The starting design was a 122-residue nanobody modelled against the helices of a bacterial DUF1289 domain-containing protein, which it touched with all three CDR loops.

Target: MNQSITTTKNRATKPGSIKPNTTEAMRSLLSEIRRCIPLDLPEASLCGGKCLGCSKKMLEMLDTEVCFWESRLDDEVPGLADLKSLQRLAERTHKILKRNQLV

Starting nanobody: QVQLQESGGGSVQAGGSLTLSCAASGYTSLIISMGWFRQAPGKENEGVAAIELLISSTTYADSVKGRFTISRDNAKDTVYLRMNSLKPEDTAIYYCASRLYTNTDPDEYDYWGQGTQVTVSS

The predicted pose of the binder on its target:
């Protein structure tokens, strides 16, 4: 079946597991955060200007959570609440960076 | 498993407006992206608009840019497609779709709604 943009589909061709694979979901979320949010912005980029201190604090909080899960995924299975919490922190961080013209 | 329910379809005259809604339920914490697709009779399914939920990044088909807006309700797992300046060629069944974090192909969607009909008469 060809529906797409270009993907289509027919749900029968993608039988999901009965339980969600939250570890794979967290790995994907961590990768997406690093792709979209510059966790490694140099401090010189964050100095000066209005509200740039808020950007630094949010980046530090997000970096801490990203590193925590990157180091723990072989040992700890994240819950759905962990995914939602990290997603919301990343969304808030990106919004603040965008407001401060850092992304 | 994720379930998607579209609503808001109907008939409207050319130049009119409609807003479609898509409510997601189930394991919605796994959704990374939601989009709208449409299929007119005798044509292949085409992408209309998509939103990546992490940064609210939106994309649109060229044929709807400037007329359609995709948005989300942060408090609910609901995505909207506001359609303005509708044309007869916008007539189609519109489908909501979601992509999960476990799917690495950004053009592939995992779950689909049943569709809602939009008919634009001249």
């Amino acid at each position: 079946m060809n529906q797409s943009i270009t993907t289509t589909k027919n749900r029968a061709t993608k039988p999901g597991s009965i339980k969600p694979n939250t570890t794979e979901a967290m790995r994907s979320l961590l990768s997406e955060i690093r792709r979209c949010i510059p966790l490694d912005l140099p401090e010189a980029s964050l100095c000066g200007g209005k509200c740039l201190g808020c950007s630094k604090k949010m980046l530090e909080m997000l970096d801490t959570e990203v590193c925590f899960w990157e180091s723990r995924l072989d040992d700890e299975v994240p819950g759905l609440a962990d995914l939602k919490s990290l997603q919301r922190l990343a969304e808030r961080t990106h919004k603040i960076l965008k407001r401060n013209q850092l992304v | 498993q994720v379930q998607l329910q579209e609503s808001g379809g109907g008939s409207v005259q050319a130049g009119g407006s409609l807003t479609l809604s898509c409510a997601a339920s189930g394991y919605t914490s796994l959704i990374i992206s939601m989009g709208w697709f449409r299929q007119a009779p005798g044509k292949e399914n085409e992408g209309v608009a998509a939103i990546e939920l992490l940064i609210s990044s939106t994309t649109y088909a060229d044929s709807v840019k400037g007329r359609f807006t995709i948005s989300r309700d942060n408090a609910k797992d609901t995505v909207y497609l506001r359609m303005n300046s509708l044309k007869p060629e916008d007539t189609a069944i519109y489908y909501c779709a979601s992509r999960l974090y476990t799917n690495t192909d950004p053009d592939e969607y995992d779950y689909w709604g049943q569709g809602t009909q939009v008919t634009v008469s001249s």

All structures and outcomes here were computed, not measured, with each change judged by its predicted interface. Numbering runs sequentially along each chain and follows no antibody scheme.

In CDR1, Tyr27 and Leu30 lay against the target's Pro20 and Leu80. CDR2 placed Leu54 on target Glu32, Ile33 and Ala90, and Ile55 on target Cys36 and His94. In CDR3, Tyr101 and Thr102 covered the target helix from Glu24 to Leu29. Framework residues Arg72 and Asp77 formed salt bridges with target Glu91 and Lys84, respectively.

The first variant, Tyr27→Lys, scored below the starting design. The tyrosine ring had offered a broad face to target Pro20 and Leu80, and a flexible, charged lysine probably suited that nonpolar patch less well. The variant could not be placed reliably, so its contacts were unknown.

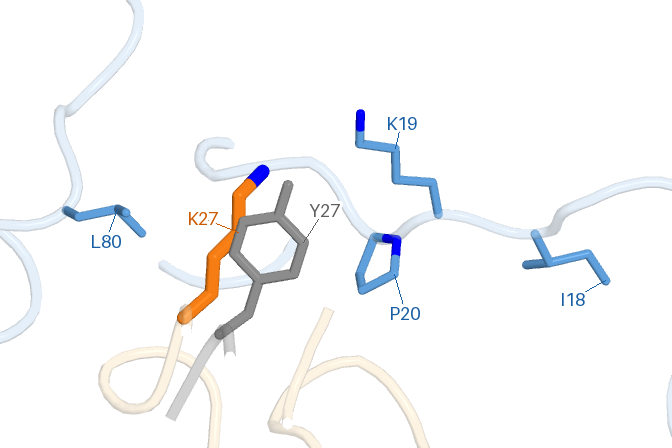
Tyr27→Lys near target Ile18, Lys19, Pro20 and Leu80, with the old side chain gray, the new one orange and target residues blue. The close-ups each come from a single predicted structure, whose polar contacts are dashed; only those that persist from model to model count as bonds in the text.

With Tyr27→Gly, predicted affinity decreased. No dependable pose emerged, but glycine has no side chain to cover target Pro20 and Leu80, and it may also have loosened the loop.

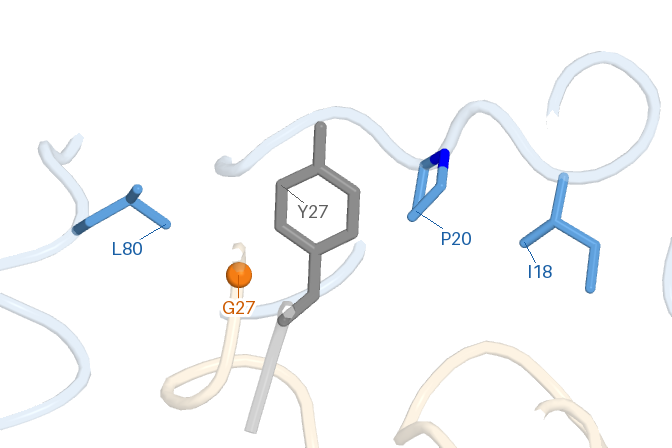
Tyr27→Gly beside target Ile18, Pro20 and Leu80.

Leu54→Tyr underperformed in silico. The leucine had fitted against target Glu32, Ile33 and Ala90, where a longer, rigid ring with a polar tip may have been hard to accommodate. The new arrangement was too uncertain to confirm this.

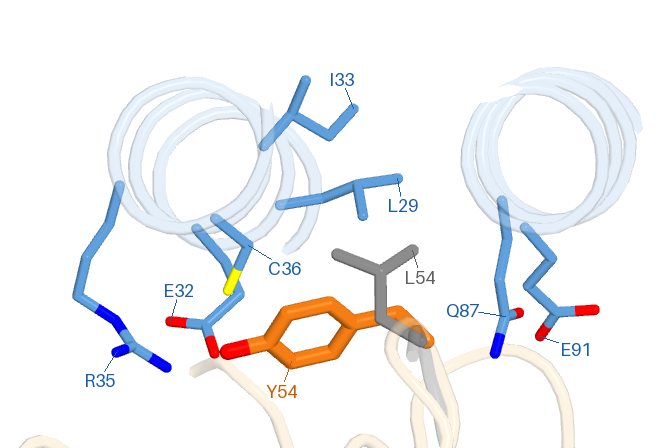
Leu54→Tyr overlaid on the earlier pose, among target residues including Glu32, Ile33 and Gln87.

Together, Ser29→Arg, Leu53→Phe and Leu54→Val were expected to hurt binding. Ser29 had rested on target Leu80, while Leu53 only grazed target Glu91. Both side chains grew as the well-seated Leu54 shrank, and without a trustworthy pose no single change could be blamed.

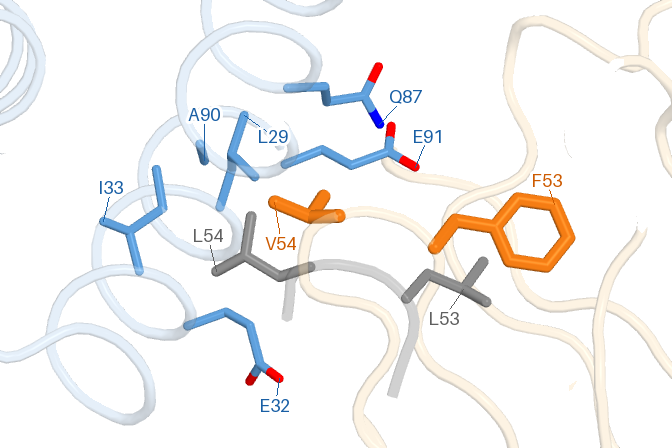
Leu54→Val and Leu53→Phe near target Glu32, Ile33, Ala90 and Glu91.

Tyr101→His lowered predicted affinity. The tyrosine had lain across target Ala25, Ser28 and Leu29, with a backbone hydrogen bond to Ser28. Histidine's smaller, more polar ring plausibly covered this helical face less well, though its placement remained unresolved.

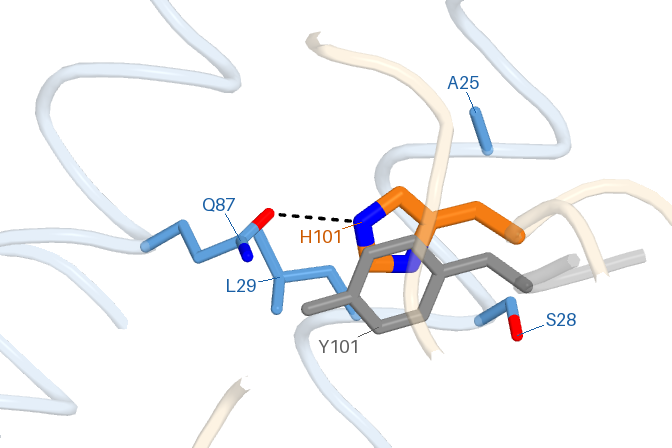
Tyr101→His with target Ala25, Ser28, Leu29 and Gln87.

A variant combining Tyr27→Gly, Leu53→Thr and Asp107→Thr scored below the start. Leu53 had been marginal, and Asp107 had only brushed target Thr6 and Thr7. The new contacts were uncertain, but the glycine was already unfavorable alone and could have accounted for the decline.

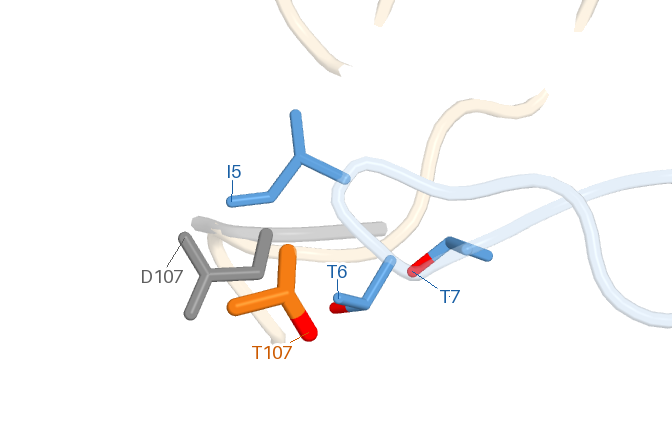
Asp107→Thr overlaid on the earlier pose, beside target Ile5, Thr6 and Thr7.

After Leu30→Pro, Leu54→Lys and Ile55→Leu, predicted affinity fell. All three original residues had made packing contacts. Proline could have distorted CDR1 near target Pro20, and lysine would have brought a charge toward target Ile33 and Ala90, but no reliable structure separated these possibilities.

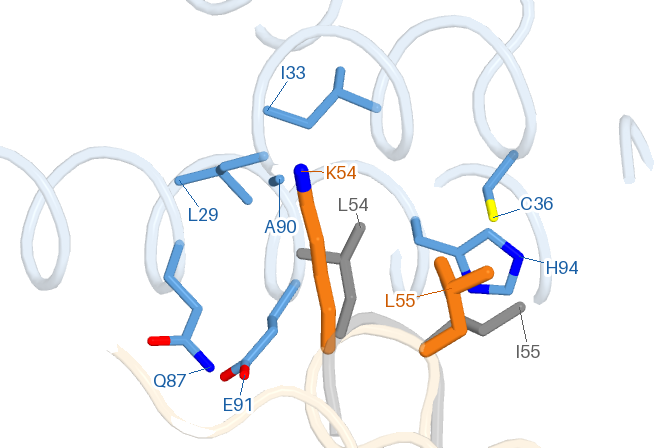
Leu54→Lys and Ile55→Leu on the earlier pose, near target Ile33, Cys36, Ala90 and His94.

The combination of Leu53→Tyr, Leu54→Phe and Ile55→Tyr underperformed the starting design in silico. Three consecutive aromatic rings may have crowded the surface around target Ile33, Cys36 and His94, which had accepted aliphatic side chains. The modelling did not settle where they would sit.

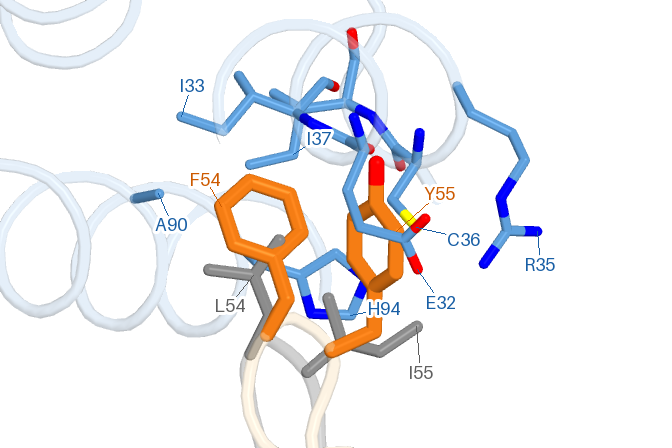
Leu54→Phe and Ile55→Tyr on the earlier pose, with target Glu32, Ile33, Cys36 and His94.

Tyr27→Val, Thr102→Tyr and Tyr109→Asp were jointly predicted to weaken binding. They removed the ring from target Pro20 and Leu80, added bulk where threonine had met target Glu24 and Ala25, and charged a position with no consistent contact. The pose was doubtful, although the result agreed with the other replacements of Tyr27.

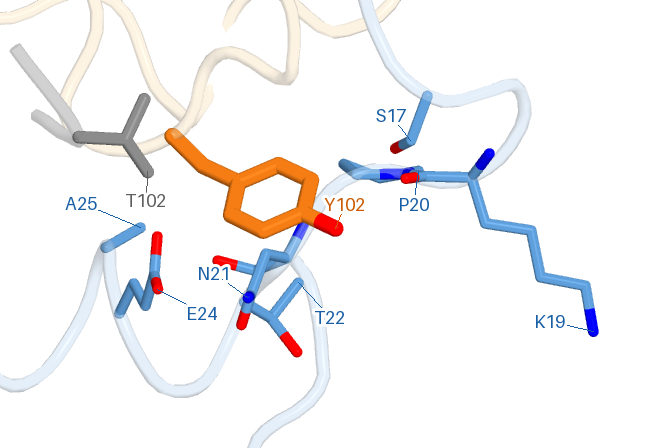
Thr102→Tyr superimposed on the earlier pose, near target Asn21, Glu24 and Ala25.

Ser29→Ala produced a large increase in predicted affinity and became the working design. Serine had leaned on target Leu80, whereas the nanobody now shifted and Ala29 made a backbone hydrogen bond to target Gln87. A methyl group cannot form that bond itself, so the benefit was probably indirect: removing the hydroxyl may have let the loop settle more comfortably against the helix.

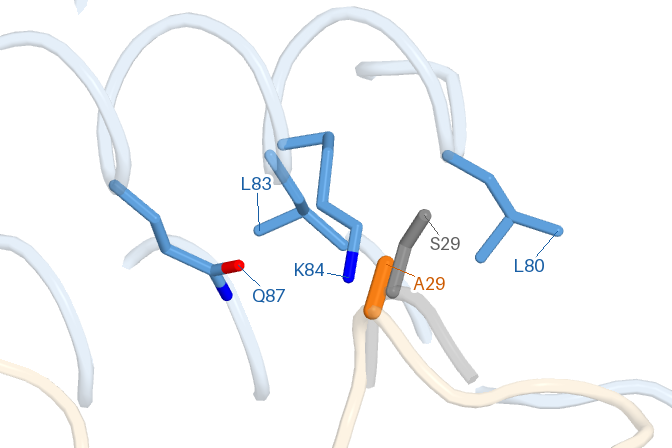
Ser29→Ala with target Leu80, Leu83, Lys84 and Gln87.

Added to that design, Glu52→Lys, Ser57→Glu and Asp107→Asn scored above it, and all three were carried forward. Glu52 had paired with target Arg35 while sitting near the like-charged target Glu32. Lys52 instead formed a salt bridge with Glu32, and Glu57, at a previously unengaged position, took over Arg35. Each still had a like charge nearby, but both target residues now had partners. Asn107 met target Ser4, and Leu54 gained contact with target Leu29 and Gln87. Charge matching was a plausible explanation, though the gain belonged to the group.

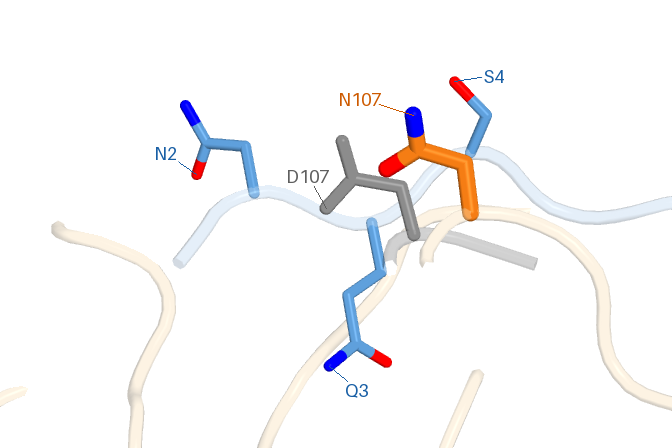
Asp107→Asn beside target Asn2, Gln3 and Ser4.

Ile32→Ser, Ile55→Val and Ser56→Gly left predicted affinity about level and were not kept. Valine preserved the packing on target Cys36 and His94, binder position 32 lost a faint contact, and position 56 remained unengaged. The pose shifted, adding contacts that included hydrogen bonds from Thr28 to target Lys84 and from Gln39 to target Arg11, while Asn107 left target Ser4.

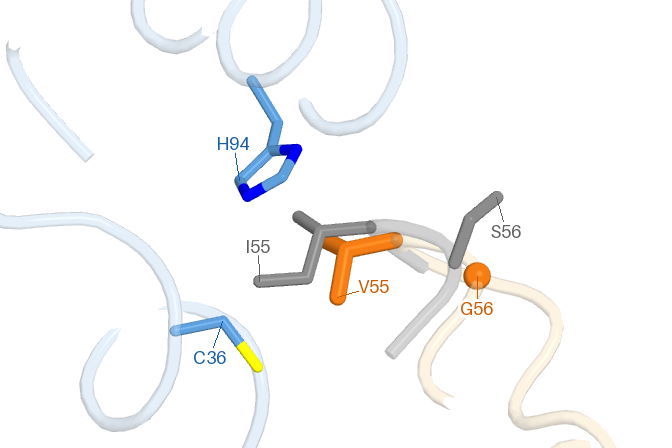
Ile55→Val and Ser56→Gly with target Cys36 and His94.

Ser33→Val scored on a par with the working design and was set aside. Unlike serine, valine packed against target Gln3, and in the shifted pose framework Gln39 and Tyr95 hydrogen-bonded to target Arg11. Asn107 again lost target Ser4. Extra contacts with the target's N-terminal loop thus brought no net gain.

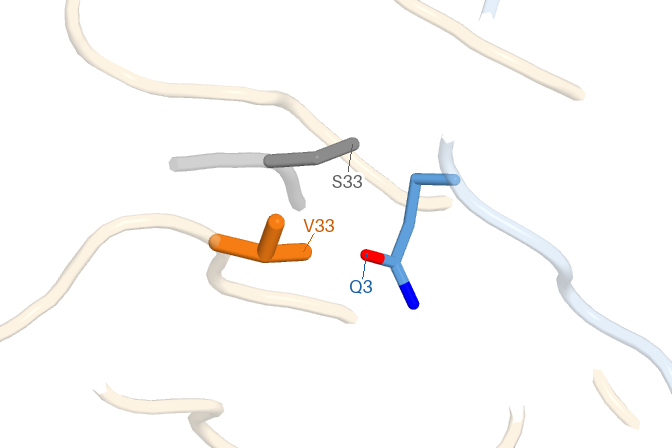
Ser33→Val next to target Gln3.

With Ile55→Trp, Tyr101→Lys and Thr102→Tyr, predicted affinity dropped sharply. The variant put much larger side chains at the contacts with target Cys36 and His94 and with target Glu24 and Ala25, and replaced the ring over target Leu29 with a charged chain. It had no credible pose, and disturbing CDR2 and CDR3 at once may explain the size of the loss.

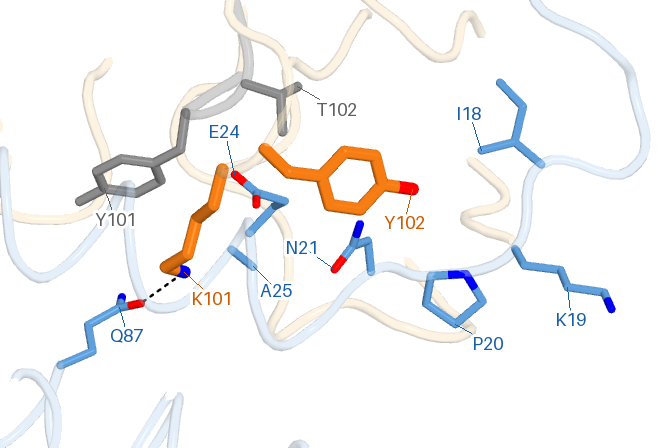
Tyr101→Lys and Thr102→Tyr near target Pro20, Glu24, Ala25 and Gln87.

Asp105→Asn was expected neither to help nor to hurt, and the working design stayed as it was. Neither side chain consistently reached the target, so the charge there seemed unimportant. The contact between Asn107 and target Ser4 disappeared without evident cost.

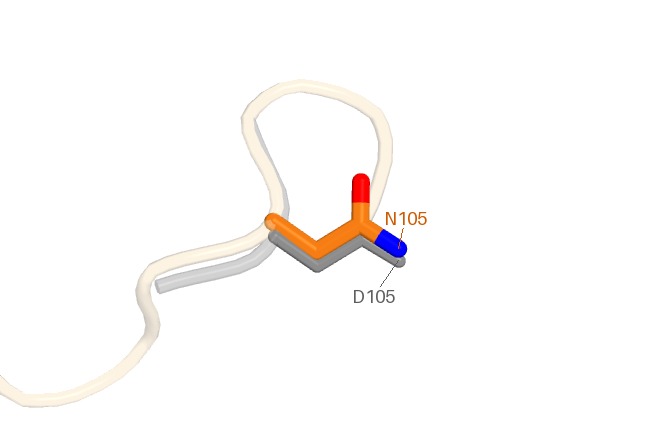
Asp105→Asn, with no target residue close enough to be drawn.

Glu57→Arg underperformed the working design in silico. The salt bridge to target Arg35 was lost, the pose moved, and arginine merely skimmed target Met1, while Asn107 parted from target Ser4. This single change suggested that an acid suited position 57 better than a base, despite the nearby target Glu32.

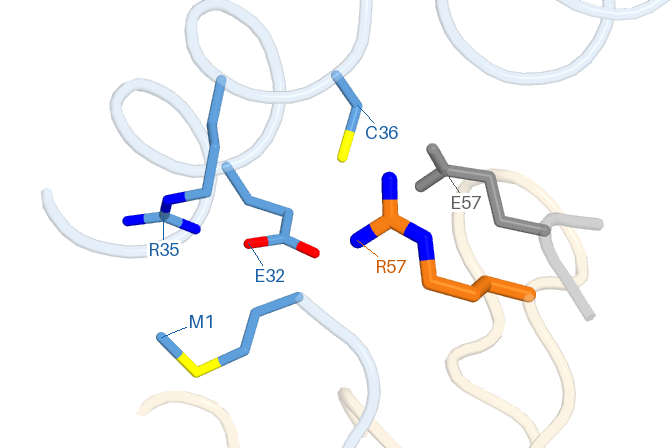
Glu57→Arg with target Met1, Glu32, Arg35 and Cys36.

Leu30→Val, Tyr101→Asp and Tyr109→His scored far below the working design. Valine shortened a side chain that had reached target Pro20 and Leu80, and aspartate replaced the ring on target Ala25, Ser28 and Leu29. Tyr109 had scarcely met target Gln3. Lost nonpolar packing was a likely cause, but the changes were not separated and their contacts could not be established.

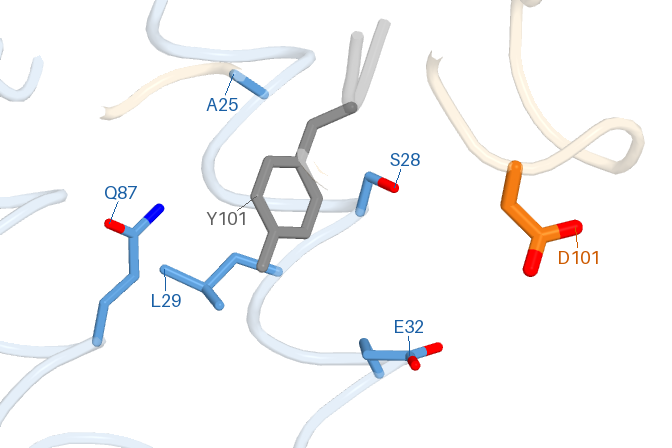
Tyr101→Asp overlaid on the earlier pose, near target Ala25, Ser28, Leu29 and Glu32.

The best design overall carried Ser29→Ala, Glu52→Lys, Ser57→Glu and Asp107→Asn. It scored far above the start, and its interface was predicted with confidence.

Final nanobody: QVQLQESGGGSVQAGGSLTLSCAASGYTALIISMGWFRQAPGKENEGVAAIKLLISETTYADSVKGRFTISRDNAKDTVYLRMNSLKPEDTAIYYCASRLYTNTDPNEYDYWGQGTQVTVSS

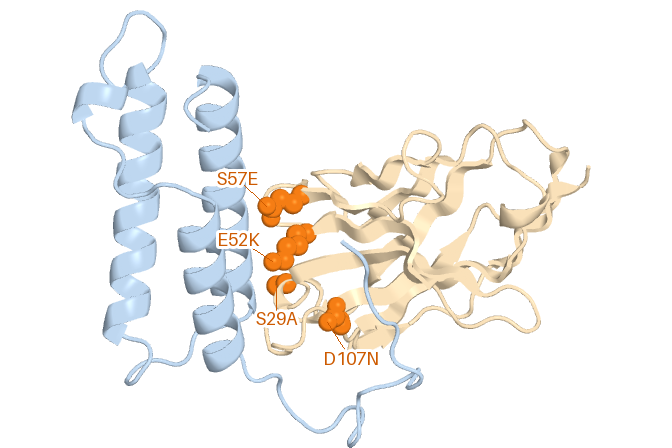
The final complex, with the target pale blue, the binder pale orange and the side chains that differ from the start as orange spheres.

Against this target, the predictions favored nonpolar packing from all three loops. In CDR1 that meant Tyr27 and Leu30 over target Pro20 and Leu80, with a small alanine at position 29 beside target Gln87. In CDR2 it meant leucine at 54 against target Ile33 and Ala90, and a branched aliphatic residue at 55 against target Cys36 and His94. In CDR3 it meant Tyr101 across target Ala25, Ser28 and Leu29, next to a compact Thr102. Single changes supported the preferences at 27, 29, 54 and 101, while the others rested on combined variants.

Around this core, the predictions favored a base at 52 and an acid at 57, facing target Glu32 and Arg35, with the framework salt bridges from Arg72 and Asp77 still in place. They disfavored replacing Tyr27 or Tyr101, putting an aromatic ring at 54 or a positive charge at 57, and combinations that added bulk at 55 or 102. Further contacts with the target's N-terminal loop offered no clear predicted benefit.